Biochemist: The target is a BlaI/MecI/CopY family transcriptional regulator from Thermoprotei.

Target sequence: MAPKVRIEETLPTGEKVTITLEGSQVSRARVMQILDMLELMGGGRRGEPEESGRESLKERVWDFIVERYGDGEWFSLKELHRALSEEMPEIRVTTLASYLARFVSEGRLVKKGRKPSTLYRVRAAVAKA

Starting minibinder: GSINVPILPDMTLADIFLEILYGMKLSKRATDRIMRKFLKYAQREGYTRDIRVVKRAIRRLNN

Predicted starting complex, target first:
């Protein structure tokens, strides 16, 4: 009798996914791969509630910056806020300004320019992630 | 709706991933974001064939 594992998950869209492993496909490594993959798609399969607060939001903003500007393009706070508002309509400019300053301090961004028109760019070493 | 993926011996992890992802019918931007998350994971783990499959899928999505 070959071993069999059935993995069921409800995706954020409400659709139910069933994945069935049999025989040689049933291994700890394969099951862990599938669970890791589902976590990527579900955004929180660890059973933990969404980490709330500013740290979780800050990292979501970082992921967006890397995806949109990670090829080394310079951007301003105003441009970032406009682009990000399409996905996060409630985000405040002051919140973004604080995050950008923190990303610069952490070595994730570099900045140039003066006062009203400071520009930011993803640091090349981080962009290779 | 439901998505049923019986795993065949020649399916890579990326094949399974894409089957599920396309079944979710997300926007182009959301699909691209999830594909890139998987790509990063595959690169970290050294899954060379899965890297190729997903890179091709990203190119097709953006062309």
């Amino acid at each position: 009798m070959a071993p069999k594992v059935r993995i069921e998950e409800t995706l954020p869209t409400g659709e139910k996914v069933t994945i069935t492993l049999e025989g040689s496909q049933v291994s700890r490594a394969r099951v862990m791969q599938i669970l890791d993959m589902l976590e990527l798609m579900g955004g929180g399969r660890r059973g933990e509630p969404e980490e709330s607060g500013r740290e979780s939001l800050k990292e979501r903003v970082w992921d967006f910056i890397v995806e949109r500007y990670g090829d080394g393009e310079w951007f301003s706070l105003k441009e970032l806020h406009r682009a990000l508002s399409e996905e996060m309509p409630e985000i405040r400019v002051t919140t973004l300004a604080s995050y950008l300053a923190r990303f610069v301090s952490e070595g994730r961004l570099v900045k140039k320019g003066r006062k009203p028109s400071t520009l930011y760019r993803v640091r090349a070493a981080v962009a290779k992630a | 709706g439901s998505i049923n993926v019986p795993i065949l011996p020649d399916m890579t992890l990326a094949d399974i991933f894409l089957e599920i992802l396309y079944g979710m019918k997300l926007s182009k931007r959301a699909t691209d974001r999830i594909m890139r998350k998987f790509l990063k994971y595959a690169q970290r783990e050294g899954y060379t064939r899965d890297i190729r499959v997903v890179k091709r899928a990203i190119r097709r999505l953006n062309n």

Structural biologist: All the structures and outcomes here are computed predictions, and real binding may differ.

Biochemist: What do V5I and S27A do to the binder?

Structural biologist: Predicted affinity is essentially unchanged, so the parent sequence stays. Binder residue 5 hydrogen-bonds to target Thr18 and Thr20 backbone to backbone, which valine and isoleucine both allow. Neither Ser27 nor Ala27 makes lasting contact.

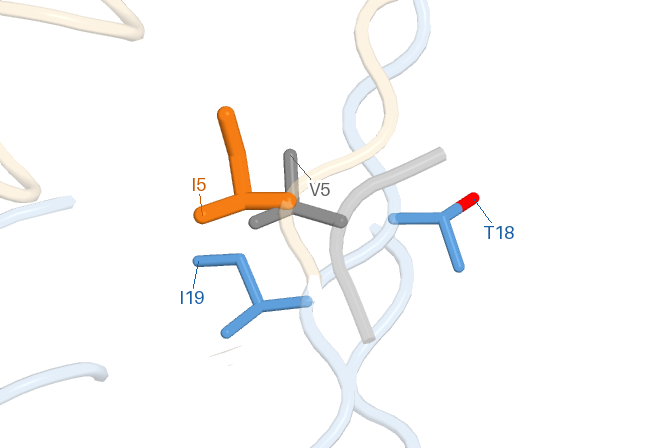
V5I beside target Thr18 and Ile19, with the old side chain gray, the new one orange and target residues blue. Only one of the repeated predictions is pictured each time, with dashes for its possible hydrogen bonds; a bond that most other predictions lack is treated as absent in the text.

Biochemist: What about I20V with I34M?

Structural biologist: This variant is predicted to bind much more tightly and becomes the parent sequence. Binder Val20 loses target Ile19 but keeps Val17 and Met41. Binder Met34 rests against Met41, which isoleucine only grazes, and binder Lys37 gains target Leu40. The longer, flexible methionine may reach this hydrophobic patch better, but neither mutation is tested alone.

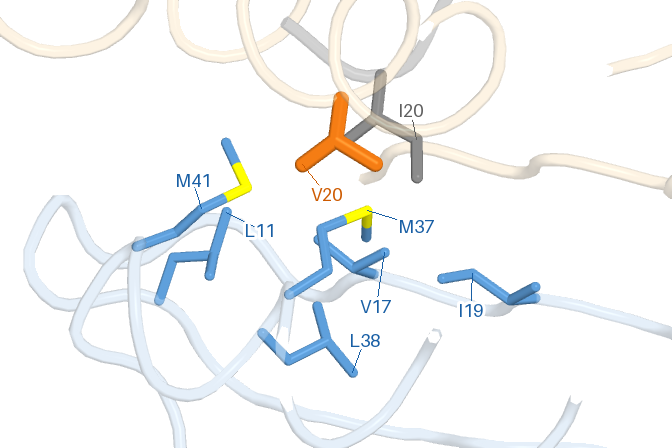
I20V among target Leu11, Val17, Ile19, Met37, Leu38 and Met41.

Biochemist: And L8N with M24R?

Structural biologist: Predicted affinity is lower. Binder Arg24 keeps methionine's contact with target Leu11, adding a hydrogen bond to Thr13 and a salt bridge to Glu15, while residue 8 still skims target Gln25. However, the binder shifts and its Ile7 loses packing and backbone bonding with target Thr20, which may outweigh those gains.

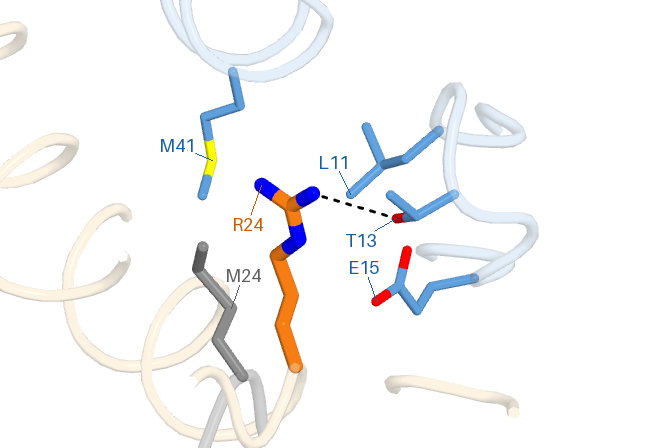
M24R with target Leu11, Thr13, Glu15 and Met41.

Biochemist: How do G1Y and R33H fare?

Structural biologist: The variant is predicted to bind far more weakly. Binder residue 1 keeps its backbone bond to target Lys16, and residue 33 has no stable partner either way. The binder moves, separating its Tyr41 from target Asp36 and its Tyr47 ring from target Gln33. Which mutation causes this is unclear.

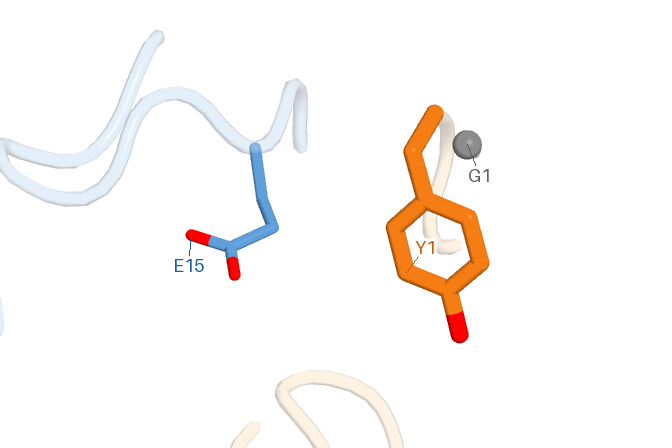
G1Y near target Glu15, with the old binder overlaid on the new pose.

Biochemist: What happens with I3V and L21Y?

Structural biologist: Predicted affinity is much lower. In the parent sequence, Ile3 lies against target Glu15 and Val17, and Leu21 against target Met41. The variant cannot be placed reliably, so lost strand packing or crowding by tyrosine are only possible explanations.

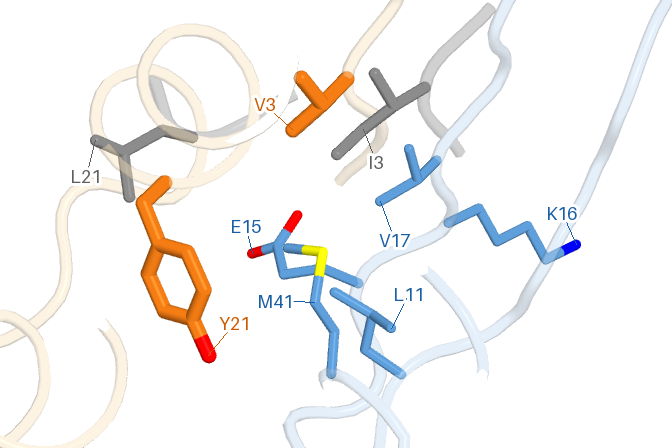
I3V and L21Y with target Leu11, Glu15, Lys16, Val17 and Met41.

Biochemist: And D32N with Y47F?

Structural biologist: Predicted binding is about the same, and neither is kept. Binder Phe47 still leans on target Gln33 without tyrosine's hydrogen bond, while Asn32 newly brushes target Glu67. The hydroxyl may be dispensable, or new links may compensate: binder Pro9 to target Gln25, and binder Lys40 to target Glu59.

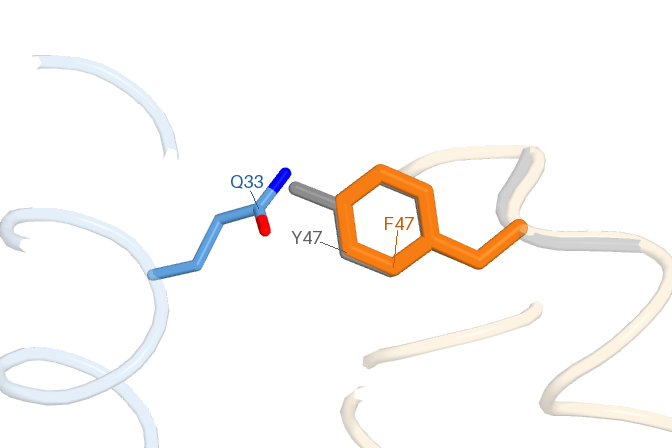
Y47F beside target Gln33, with the old binder overlaid on the new pose.

Biochemist: What do L13I and R29K give?

Structural biologist: Similar predicted affinity, so the parent sequence stands. Like leucine, binder Ile13 meets target Gln33, Ile34 and Met37, suggesting that this helix surface accepts either shape. Binder residue 29 has no persistent contact in either form.

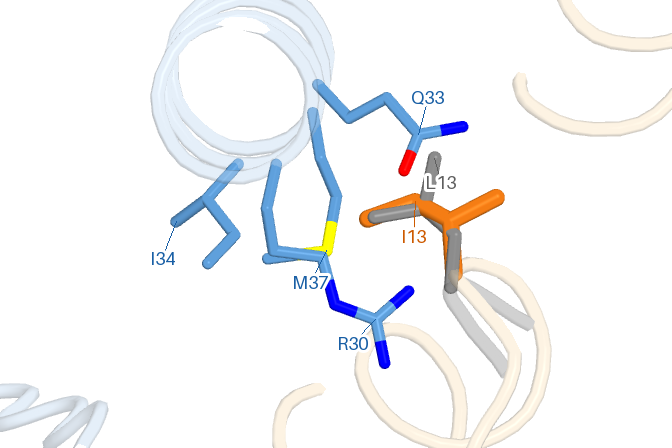
L13I among target Arg30, Gln33, Ile34 and Met37.

Biochemist: And L13V alone?

Structural biologist: It is predicted to bind more weakly. Binder Val13 keeps target Gln33 and Met37 but loses Ile34. Although binder Ile16 picks up target Ile19 and Ile34, binder Val5 and Ile7 lose their backbone bonds to target Thr20. Valine, a carbon smaller than leucine or isoleucine, seems too small here.

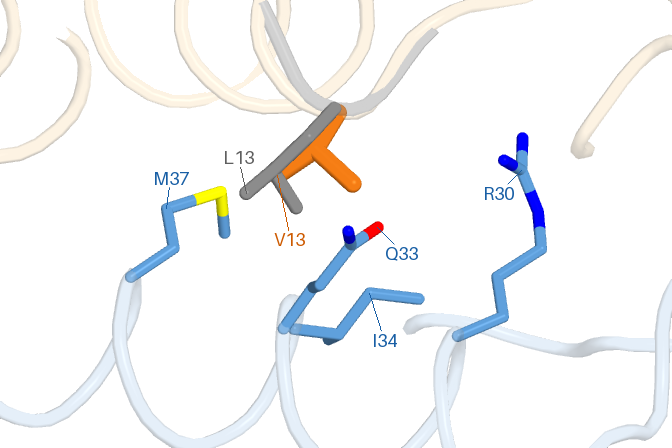
L13V among target Arg30, Gln33, Ile34 and Met37, with the old binder overlaid on the new pose.

Biochemist: What about R29K with N63Q?

Structural biologist: Predicted affinity hardly moves, and neither carries forward. Both are conservative mutations at binder positions that do not consistently touch the target, before or after.

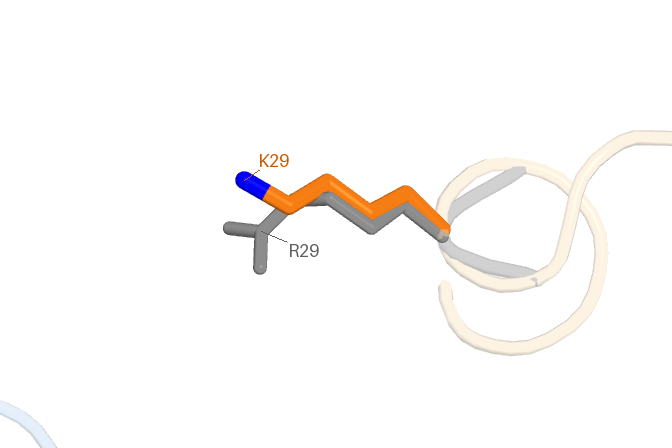
R29K, with the old binder overlaid on the new pose and no target residue close enough to draw.

Biochemist: How about S2P with K40R?

Structural biologist: Predicted affinity is higher, and both join the parent sequence. Binder residue 2 still only grazes target Lys16, residue 40 has no steady partner in either model, and Gly1 loses its backbone bond to Lys16. These contacts don't explain the gain. Proline might stiffen the approach to the binder's strand, but its effect isn't isolated.

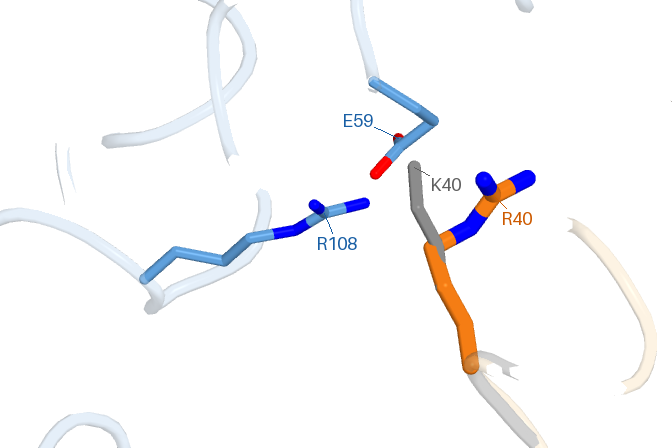
K40R with target Glu59 and Arg108, with the old binder overlaid on the new pose.

Biochemist: What does I16W do?

Structural biologist: That variant is predicted to bind much more weakly. Binder Trp16 reaches target Ile19 and Ile34 as well as isoleucine's partner, Met37. But the binder is displaced: its Val5 loses the bond to target Thr20, its Leu13 loses Ile34, and its Leu21 loses Met41. The bulky ring probably pries the surrounding interface apart.

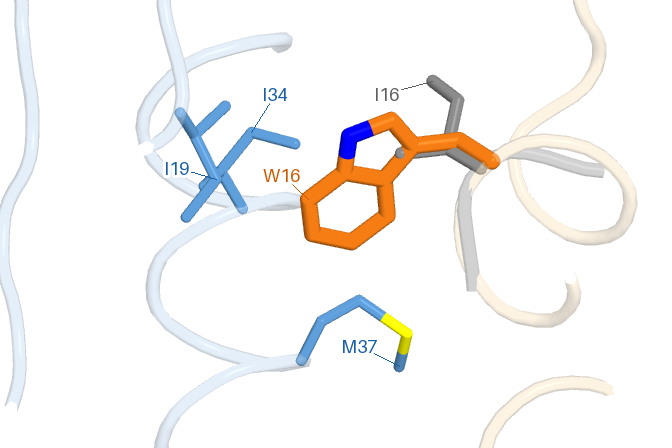
I16W among target Ile19, Ile34 and Met37, with the old binder overlaid on the new pose.

Biochemist: And G23Y with R33H?

Structural biologist: The pair gives lower predicted affinity. Binder residue 23 still skims target Glu15 and residue 33 remains unengaged, so the contacts offer no explanation. Both variants containing R33H are predicted to bind more weakly, but each also replaces a glycine with tyrosine.

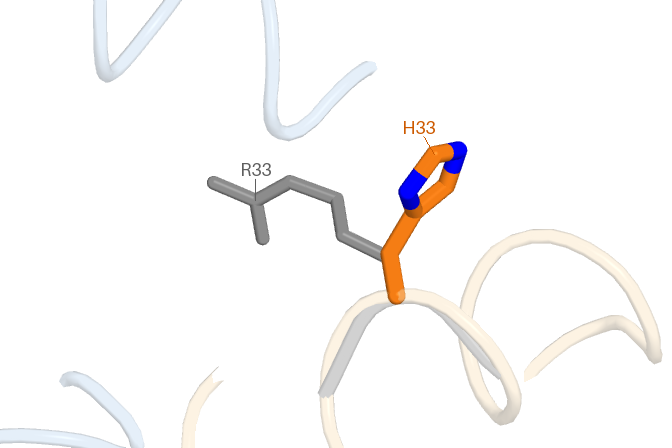
R33H, with the old binder overlaid on the new pose and no target residue near enough to show.

Biochemist: What comes of F17V with R33V?

Structural biologist: Far lower predicted affinity, and no dependable placement of the binder. In the parent sequence, Phe17 spans target Met37 and Met41, while Arg33 lacks a regular partner. Aromatic rings pack well against methionine, and valine probably cannot cover both, though R33V may contribute.

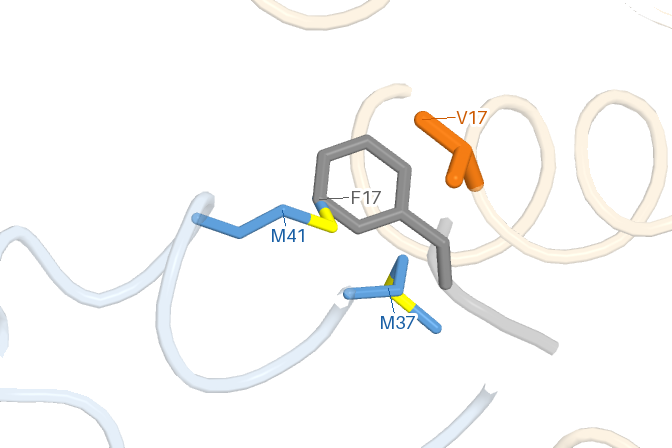
F17V beside target Met37 and Met41.

Biochemist: And P9I with Y41V?

Structural biologist: This variant is predicted to bind more weakly. Binder Tyr41 lies across target Asp36 and Leu40, whereas valine reaches only Leu40. The binder shifts and its Tyr47 stops packing against target Gln33, while residue 9 stays in glancing contact with target Gln25. Losing the ring is a plausible cause, but so is losing proline's rigidity.

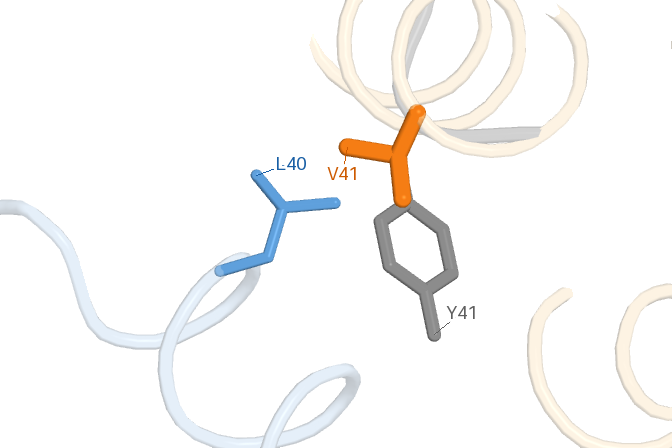
Y41V beside target Leu40, with the old binder overlaid on the new pose.

Biochemist: What about I7V?

Structural biologist: It is predicted to bind more tightly and becomes the parent sequence. Binder Val7 keeps the backbone bond to target Thr20 and the packing against Leu21 and Gln25. It gives up target Ile19 and Ile34, which binder Ile16 now touches. Trimming one side chain may let its neighbour settle in.

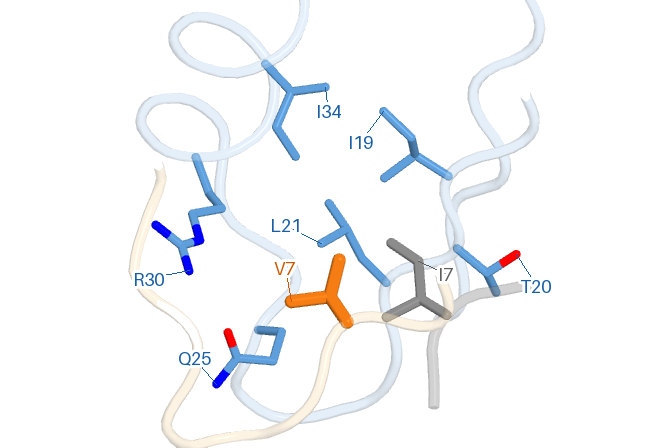
I7V among target Ile19, Thr20, Leu21, Gln25, Arg30 and Ile34.

Biochemist: And T12Y with K55N?

Structural biologist: There is no clear change in predicted affinity, so neither is adopted. Binder residue 12 only brushes target Arg30 either way, and Asn55 drops lysine's faint contact with target Val66. Both positions look peripheral.

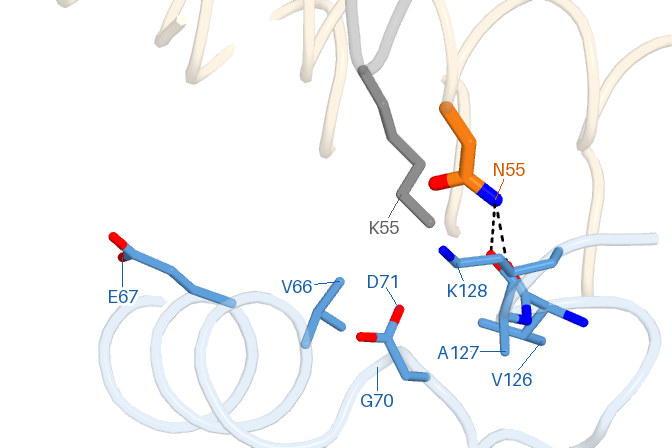
K55N with target Val66, Glu67, Gly70, Asp71, Val126, Ala127 and Lys128.

Biochemist: Which sequence comes out best overall?

Structural biologist: The one carrying S2P, I7V, I20V, I34M and K40R, predicted to bind much more tightly than the start: GPINVPVLPDMTLADIFLEVLYGMKLSKRATDRMMRKFLRYAQREGYTRDIRVVKRAIRRLNN

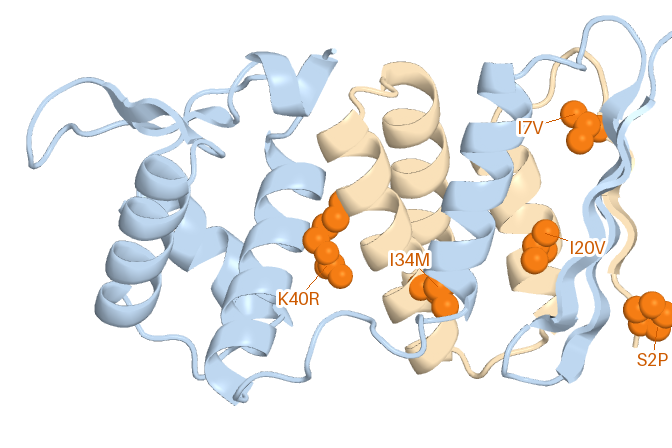
The whole final complex, with the target pale blue, the binder pale orange and side chains that differ from the start as orange spheres.

Biochemist: So what does this target want from a binder?

Structural biologist: The predictions favor backbone pairing beside a closely fitted hydrophobic face. Binder residues 3, 5 and 7 bond to the target strand at Lys16, Thr18 and Thr20. Beta-branched side chains suit them, with valine preferred at 7.

Against the target's Ile34, Met37 and Met41 patch, the favored binder has leucine or isoleucine at 13, a medium-sized Ile16, an aromatic Phe17, an aliphatic Leu21, and Val20 together with Met34. Binder rings at 41 and 47 cover target Asp36, Leu40 and Gln33. The final model also shows salt bridges from binder Arg36, Lys37 and Arg40 to target Glu67, Glu48 and Asp63, respectively, though no variant isolates their value.

The predictions argue against valine at 13, tryptophan at 16 and, less certainly, removing the rings at 17 and 41. They favor preserving the overall fit over adding local contacts that disturb the strand pairing.